Nanobody edits against a bacterial acyl carrier protein

Our target was a bacterial acyl carrier protein, the small, acidic protein that holds growing chains during fatty acid synthesis.

Target sequence: MDRSEILAKIKEVAADKLDADPSDVTEEASFVDDLGADSLDVVELIMGLEDEFGIEISDEEAEKIRTVGDAVTFIAAQK

We began from this nanobody: DVQLQASGGGSVQAGGSLRLSCVASQNIFSGNVAGWYRQVPGSQRERVALILDDQTRYAGSVEGRFTISRDNAKNSIYLQMNNLKPEDSAVYYCRARAGRSYWGQGTQVTVSS

Here is the predicted structure of the unmutated complex.
């Protein structure tokens, strides 16, 4: 799965879990600071990514995922 | 090594109630996100309810009818399902995320019209 396909799926997951406008879900967007995620939203997002891509994301790895771009980079490195 | 055991499923008439239980082999639910998911054959699992400390979240289709709760002393979470509908029929799975996700085996809920 290439980077653009990964980004598209992550935008879908983030918009759904955060009730965010898809146009606001850019690679630079911070889940907390820009998209308004609270602590439960972040965990639900991480779980959504695990389910969508069939991977496990440790708490340590999840702490490094702050922006949409961070998520794309992490997923790309798993594949 | 954490084990989750889901139970409480069964067959009921529409409008009925069931209470699902999920017991963990260790103290896993305190301070961690846990919840219930459901799946019908041929579909992906869908989130039904989540709990983190005192914070709860529900799928829109079940809000007002289902209640998630946690009993840390019993290492358990529960799903009270009221006013059940045929569309609630599914295999229900519990999940807890503590460093990674742990899943229980499913428990079947069947609601007859």
């Amino acid at each position: 799965m290439d980077r653009s396909e990964i980004l598209a799926k992550i935008k879908e997951v983030a918009a759904d879990k955060l009730d965010a406008d898809p146009s606001d879900v850019t690679e630079e967007a911070s889940f907390v600071d820009d998209l308004g995620a609270d602590s439960l939203d972040v965990v639900e997002l991480i779980m959504g990514l695990e389910d969508e891509f069939g991977i496990e994301i440790s708490d340590e790895e999840a702490e490094k995922i702050r922006t949409v771009g961070d998520a794309v980079t992490f997923i790309a490195a798993q594949k | 090594d954490v084990q989750l055991q889901a139970s409480g499923g069964g067959s009921v008439q529409a409008g009925g109630s069931l209470r699902l239980s999920c017991v963990a082999s260790q103290n896993i639910f305190s301070g961690n996100v846990a919840g219930w998911y459901r799946q019908v054959p041929g579909s992906q699992r869908e989130r039904v309810a989540l709990i983190l400390d005192d914070q709860t979240r529900y799928a829109g289709s079940v809000e007002g009818r289902f209640t998630i709760s946690r009993d840390n002393a019993k290492n358990s979470i529960y799903l009270q399902m009221n006013n059940l509908k045929p569309e609630d029929s599914a295999v229900y799975y519990c999940r807890a995320r503590a460093g990674r996700s742990y899943w229980g085996q499913g428990t079947q809920v069947t609601v007859s019209s």

The site lay mostly along a helix, where the target's hydrophobic Leu40, Val43 and Met47 sat among the acidic Asp41, Glu44, Glu50 and Asp51. Its Asp38 flanked one end, and the stretch from Glu56 to Asp59 flanked the other. The nanobody's CDR2 faced the Asp38 end, CDR3 faced the opposite end, and CDR1 touched the middle. Residues are numbered sequentially along each chain, not by an antibody scheme.

Every structure and every effect on binding here was computed, and none was measured. Each variant was made from, and compared with, the best design up to that point, which we will call the template.

Variant 1. With R57Y+G99S, predicted engagement of the target waned sharply. The binder's Arg57, in CDR2, had formed salt bridges with the target's Asp38, Asp41 and Glu44 while packing against Leu40. Gly99, in CDR3, had only grazed the target. The variant gave no reliable pose, so we had no new contacts to read. Losing a positive charge among carboxylates was a plausible cause, but the edits were not separated. The template stayed.

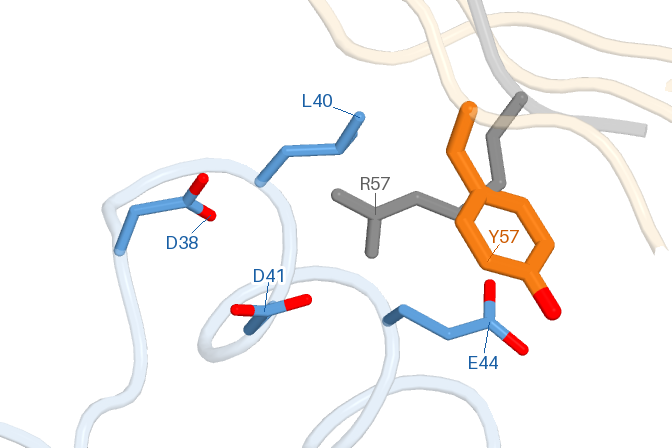
R57Y beside the target's Asp38, Leu40, Asp41 and Glu44, with the old side chain in gray, the new one in orange and target residues in blue. In every panel, a dashed line is a polar contact in that particular model; the discussion ignores those that don't recur across predictions.

Variant 2. For G99H+R100K, essentially no effect on affinity was expected. In CDR3, His99 only brushed the target's Asp59, and Lys100 made slighter contact with the target's Glu56 than Arg100 had. The binder's Leu50 also left the target's Met47, and Ser101 lost its hydrogen bond to the target's Glu50. These contacts apparently mattered little in this setting, and we kept the template.

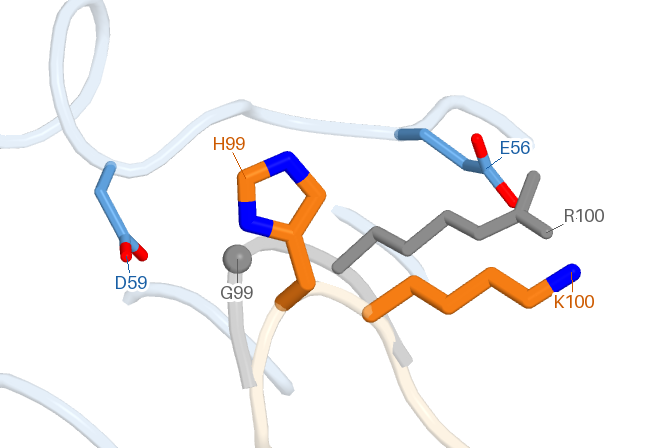
G99H+R100K near the target's Glu56 and Asp59.

Variant 3. Taken as a whole, Q55L+S101K was predicted to bind less tightly than the template. In CDR2, Leu55 still packed on the target's Leu40 but could not make Gln55's hydrogen bond to Asp38. In CDR3, Lys101 traded serine's hydrogen bond to the target's Glu50 for packing against it and a backbone hydrogen bond to Glu56. The binder's Val33 also slipped off Leu40. The lost polar bonds may explain the decline, and notice that a lysine beside an acid did not guarantee a salt bridge. Neither edit was kept.

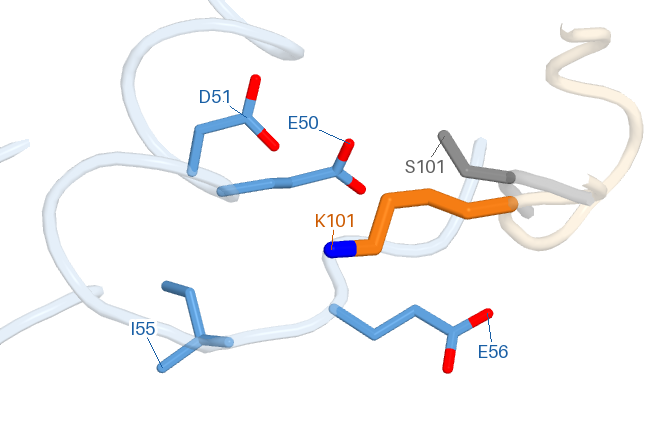
S101K with the target's Glu50, Asp51, Ile55 and Glu56.

Variant 4. Adding R100H+S101N was expected to make binding tighter. Where Arg100 had merely packed against the target's Glu56, His100 hydrogen-bonded to it. Asn101 retained the bond to the target's Glu50 and added a backbone hydrogen bond to Glu56. Elsewhere, the binder's Gln55 switched from the target's Asp38 to Ser39, while Val33 and Leu50 lost their packing on the target's Leu40 and Met47, respectively. Well-placed hydrogen bonds seemed to outweigh the lost charge and packing, although we could not divide the credit. This pair became the new template.

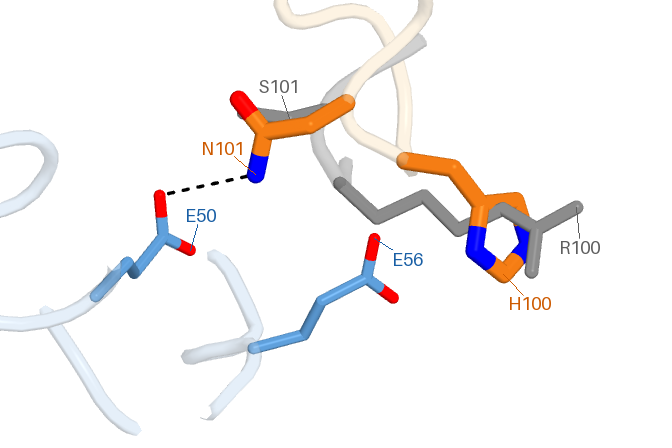
R100H+S101N facing the target's Glu50 and Glu56.

Variant 5. The R57F variant's computed affinity was far lower than the template's. The binder's Arg57 had been pairing with the target's Asp38 and Asp41 and resting on Leu40, and with phenylalanine no dependable pose emerged. Here the edit stood alone. We inferred that an uncharged ring, though able in principle to pack on leucine, was a poor substitute among these carboxylates. Arg57 remained.

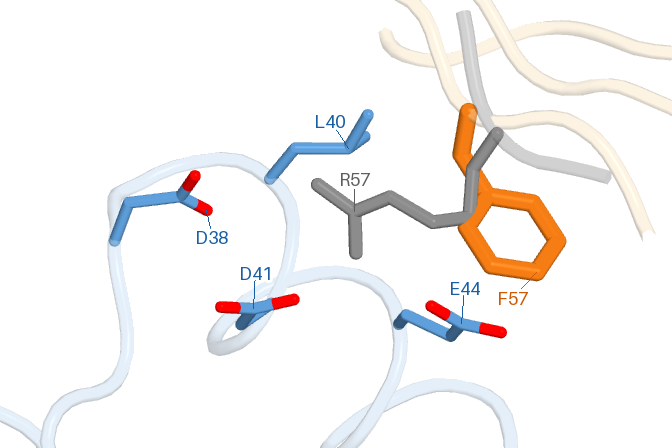
R57F near the target's Asp38, Leu40, Asp41 and Glu44.

Variant 6. When R95P was introduced, the modelled complex was much weaker. Arg95, in CDR3, had packed on the target's Met47 and formed a salt bridge with Asp51, whereas proline held no consistent contact. The interface rearranged: the binder's Val33 and Arg97 left Met47, and Gln55 let go of Ser39. New contacts, from the binder's Val33 to Leu40, Tyr37 to Met47 and Gly99 to Asp59, did not compensate. Proline removed the charge and may also have distorted the base of the loop. We discarded it.

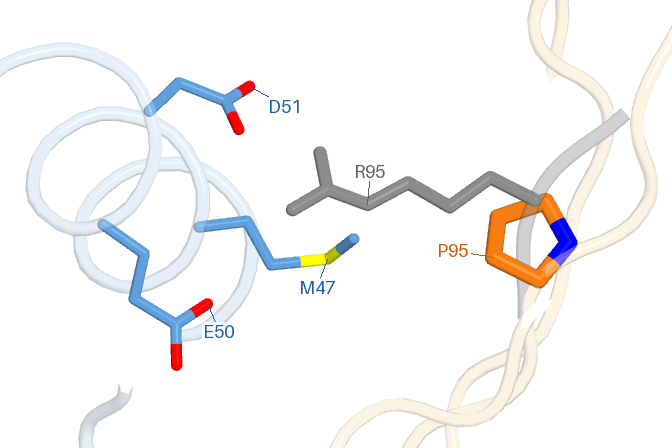
R95P opposite the target's Met47, Glu50 and Asp51.

Variant 7. Engagement of the target by R97T+N101T fell steeply in the prediction. The binder's Arg97 had lain against the target's Met47, formed salt bridges with Glu50 and Asp59, and hydrogen-bonded to the backbone of Ile57. Asn101 had bonded to the target's Glu50 and Glu56. The variant could not be placed with confidence. Threonine has neither arginine's reach nor its charge, a likely explanation, though either edit could have contributed. The template held.

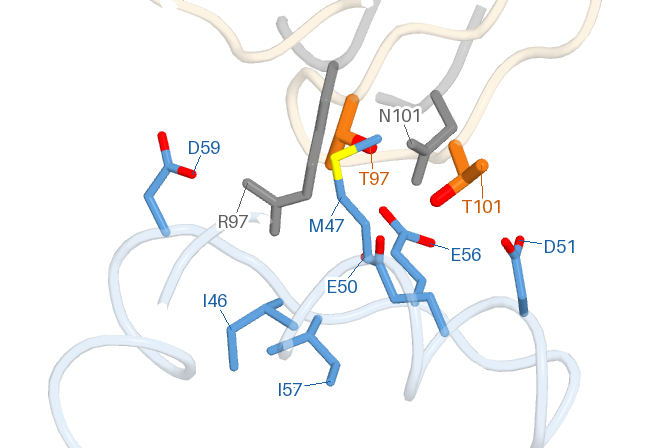
R97T+N101T with the target's Met47, Glu50, Glu56, Ile57 and Asp59.

Variant 8. The expected effect of L50F+Q55S on affinity was strongly detrimental. In CDR2, Leu50 had packed on the target's Leu40 and Glu44, whereas Phe50 lay against Glu44 and Met47. Ser55 lost glutamine's hydrogen bond to the target's Ser39 and scarcely reached Leu40. Both positions thus withdrew from Leu40, which may have cost more than a regained salt bridge from the binder's Arg57 to Glu44 could repay. Both edits were dropped.

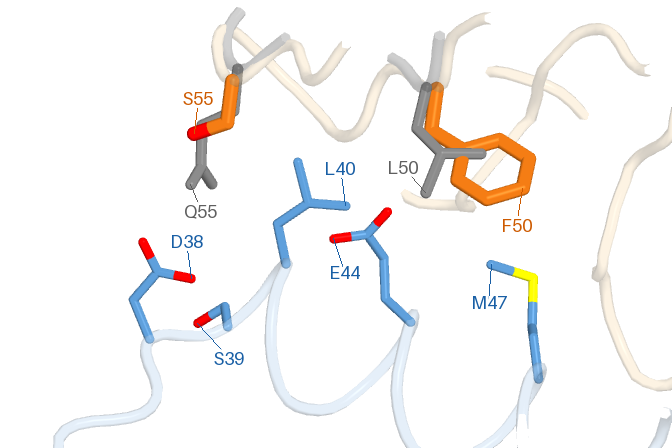
L50F+Q55S around the target's Ser39, Leu40, Glu44 and Met47.

Variant 9. Judged by prediction, V33I+N101S may well have bound less tightly than the template. Ile33, in CDR1, kept valine's contacts with the target's Val43 and Met47 and added Leu40. Ser101, however, hardly touched the target's Glu50 and lost asparagine's hydrogen bonds to it and to Glu56. That loss offered the simpler explanation, but isoleucine was never tested alone. We left the template as it was.

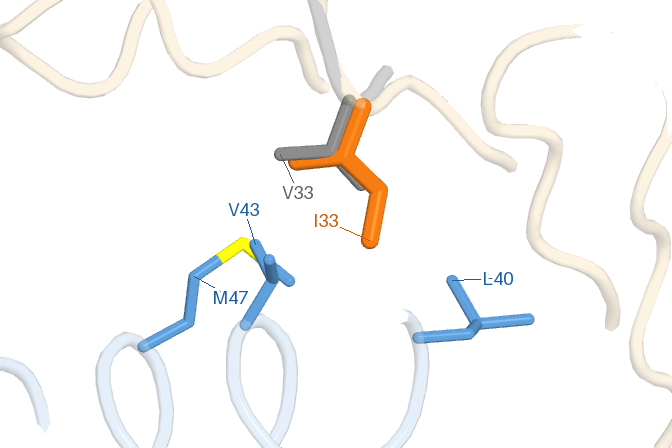
V33I against the target's Leu40, Val43 and Met47.

Variant 10. Putting T56P+R57T into the binder was predicted to weaken binding. Position 56 in CDR2 only skimmed the target's Leu40, before and after. Thr57 still packed on Leu40 but lost the salt bridges to the target's Asp38 and Asp41, and the binder's Gln55 lost its bond to Ser39. Extra packing by the binder's Val33 and Arg47 did not make up the difference. So a pose could survive without charge at 57, though apparently at a price. Neither edit went forward.

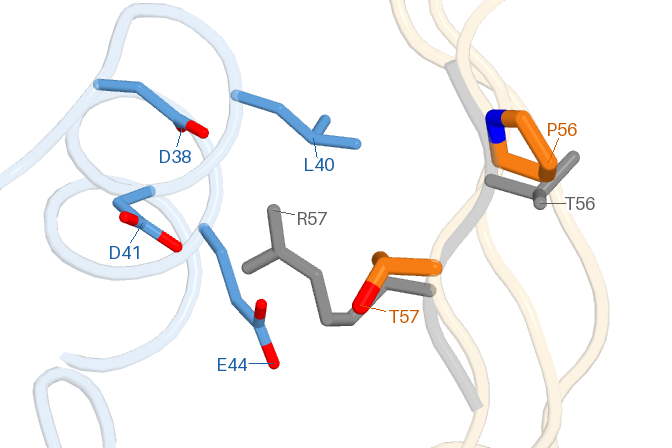
T56P+R57T near the target's Asp38, Leu40, Asp41 and Glu44.

Variant 11. For R57I+R97S, modelled affinity dropped far below the template's. The edits removed the binder's salt bridges to the target's Asp38 and Asp41 at one end of the site, and to Glu50 and Asp59 at the other. No trustworthy pose remained. This fitted the idea that these arginines anchored CDR2 and CDR3, without telling us which mattered more. We retained both arginines.

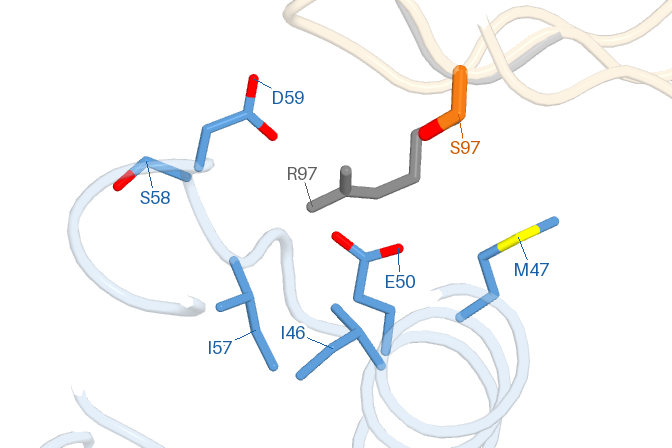
R97S, with the variant laid onto the earlier design's pose, near the target's Met47, Glu50, Ile57 and Asp59.

Variant 12. When Q55S+N101A was introduced, the predicted complex was far weaker. The binder's Gln55 had contacted the target's Ser39 and Leu40, and Asn101 had bonded to the target's Glu50 and Glu56. With both shortened, the pose became uncertain. No charge had changed, which suggested that neutral polar contacts also helped seat the loops. The template was unchanged.

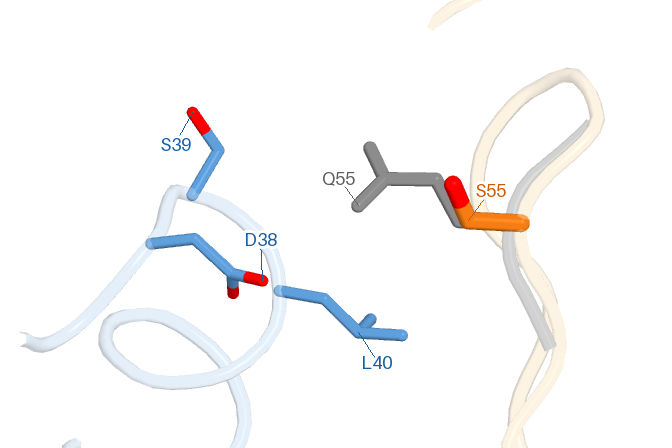
Q55S beside the target's Asp38, Ser39 and Leu40.

Variant 13. Computed engagement of the target by the R57K variant intensified. Like arginine, the binder's Lys57 packed on the target's Leu40 and paired with Asp41. It gave up Asp38 but gained a salt bridge to Glu44 and a hydrogen bond to the backbone of the target's Lys17. This edit stood alone, so it earned the credit. Lysine preserved the charge that tyrosine, phenylalanine, threonine and isoleucine had lacked, and its compact tip perhaps fitted better than arginine's. It entered the template.

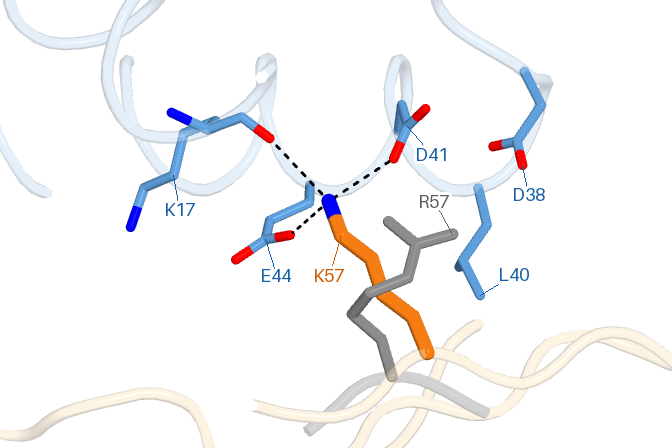
R57K among the target's Lys17, Asp38, Leu40, Asp41 and Glu44.

Variant 14. The predicted effect of L50N+L52G on affinity was detrimental. Both CDR2 leucines had packed on the target's Leu40. Asn50 left it and hydrogen-bonded to Glu44, while Gly52 made only glancing contact. The binder's Lys57 swung from the target's Glu44 and Lys17 to Asp38, and Arg97 lost some packing on the target's Glu50. Although the binder's Val33 and Gln55 gained contacts with Leu40, these apparently could not replace the leucines' hydrophobic cover. The leucines stayed.

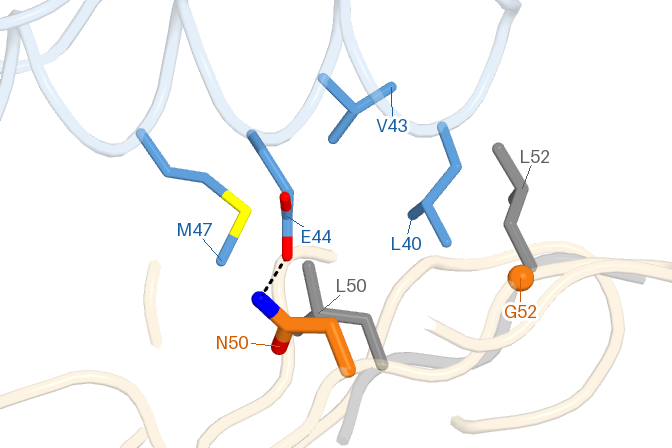
L50N+L52G over the target's Leu40, Val43, Glu44 and Met47.

Variant 15. Taken together, Q55R+T56L was expected to bind more tightly than the template. The binder's Gln55 had hydrogen-bonded to the target's Ser39, whereas Arg55 formed salt bridges with Asp38 and Asp41 and packed on Leu40. It thereby took up the aspartate that Lys57 had left. Leu56, like threonine, was marginal to the interface. The binder's Val33 gained packing on Leu40 and Leu52 on Ser39, while Arg97 lost some on the target's Glu50. The contacts pointed to arginine, though it was not tested alone. Both edits were carried forward.

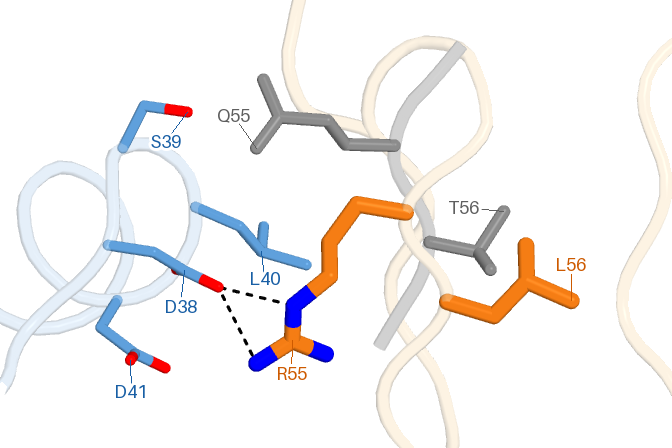
Q55R+T56L next to the target's Asp38, Ser39, Leu40 and Asp41.

Variant 16. Adding R55Y+R97I was predicted to make binding much weaker. The binder's Arg55 had paired with the target's Asp38 and Asp41, and Arg97 with Glu50 and Asp59. Neither replacement could form a salt bridge, and no convincing pose was found. Hydrophobic bulk seemed unable to stand in for charge, though the separate costs were unknown. We kept the template.

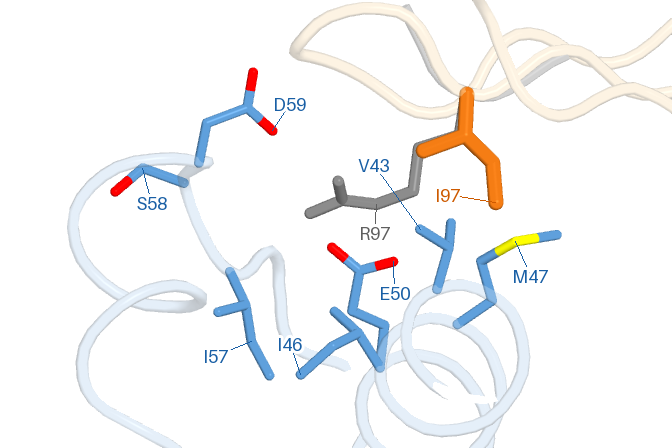
R97I, with the variant laid onto the earlier design's pose, near the target's Met47, Glu50, Ile57 and Asp59.

The best design overall was therefore variant 15, carrying Q55R+T56L+R57K+R100H+S101N. Its interface was modelled with confidence, and its predicted binding was far better than that of the starting nanobody.

Final sequence: DVQLQASGGGSVQAGGSLRLSCVASQNIFSGNVAGWYRQVPGSQRERVALILDDRLKYAGSVEGRFTISRDNAKNSIYLQMNNLKPEDSAVYYCRARAGHNYWGQGTQVTVSS

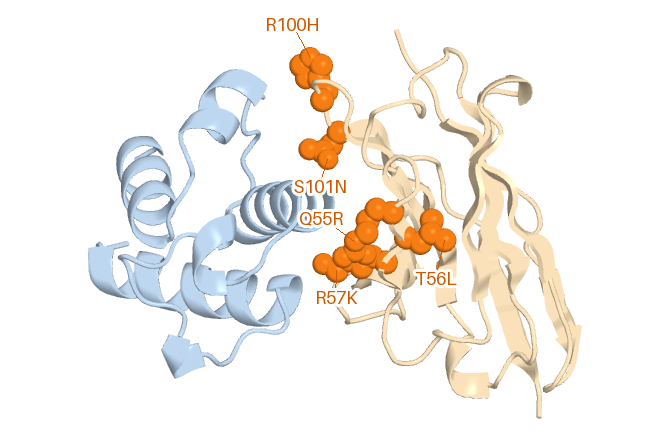
The whole final complex, with the target in pale blue, the binder in pale orange and the side chains that differ from the start as orange spheres.

So what did this target want? The predictions favored a hydrophobic center flanked by long, positively charged side chains. In the center, the binder's Val33, Tyr37, Leu50 and Leu52 covered the target's Leu40, Val43 and Met47 between them, with leucines favored at 50 and 52. At one end, the binder's Arg55 and Lys57, joined by the unedited framework Arg47, met the target's Asp38, Asp41 and Glu44. At the other, the binder's Arg95 and Arg97 lay across Met47 to reach the target's Glu50, Asp51 and Asp59. Beside them, the favored pairing was the hydrogen-bonding His100 and Asn101, facing the target's Glu56 and Glu50.

The predictions argued against uncharged residues at the binder's 57, proline at 95, and thinning the cover over the target's Leu40. They also disfavored every variant that replaced Arg97 or shortened residue 55 or Asn101, though those edits always came in pairs. Positive charge was favored where it could reach a carboxylate, ideally with its carbon chain resting on the hydrophobic patch along the way.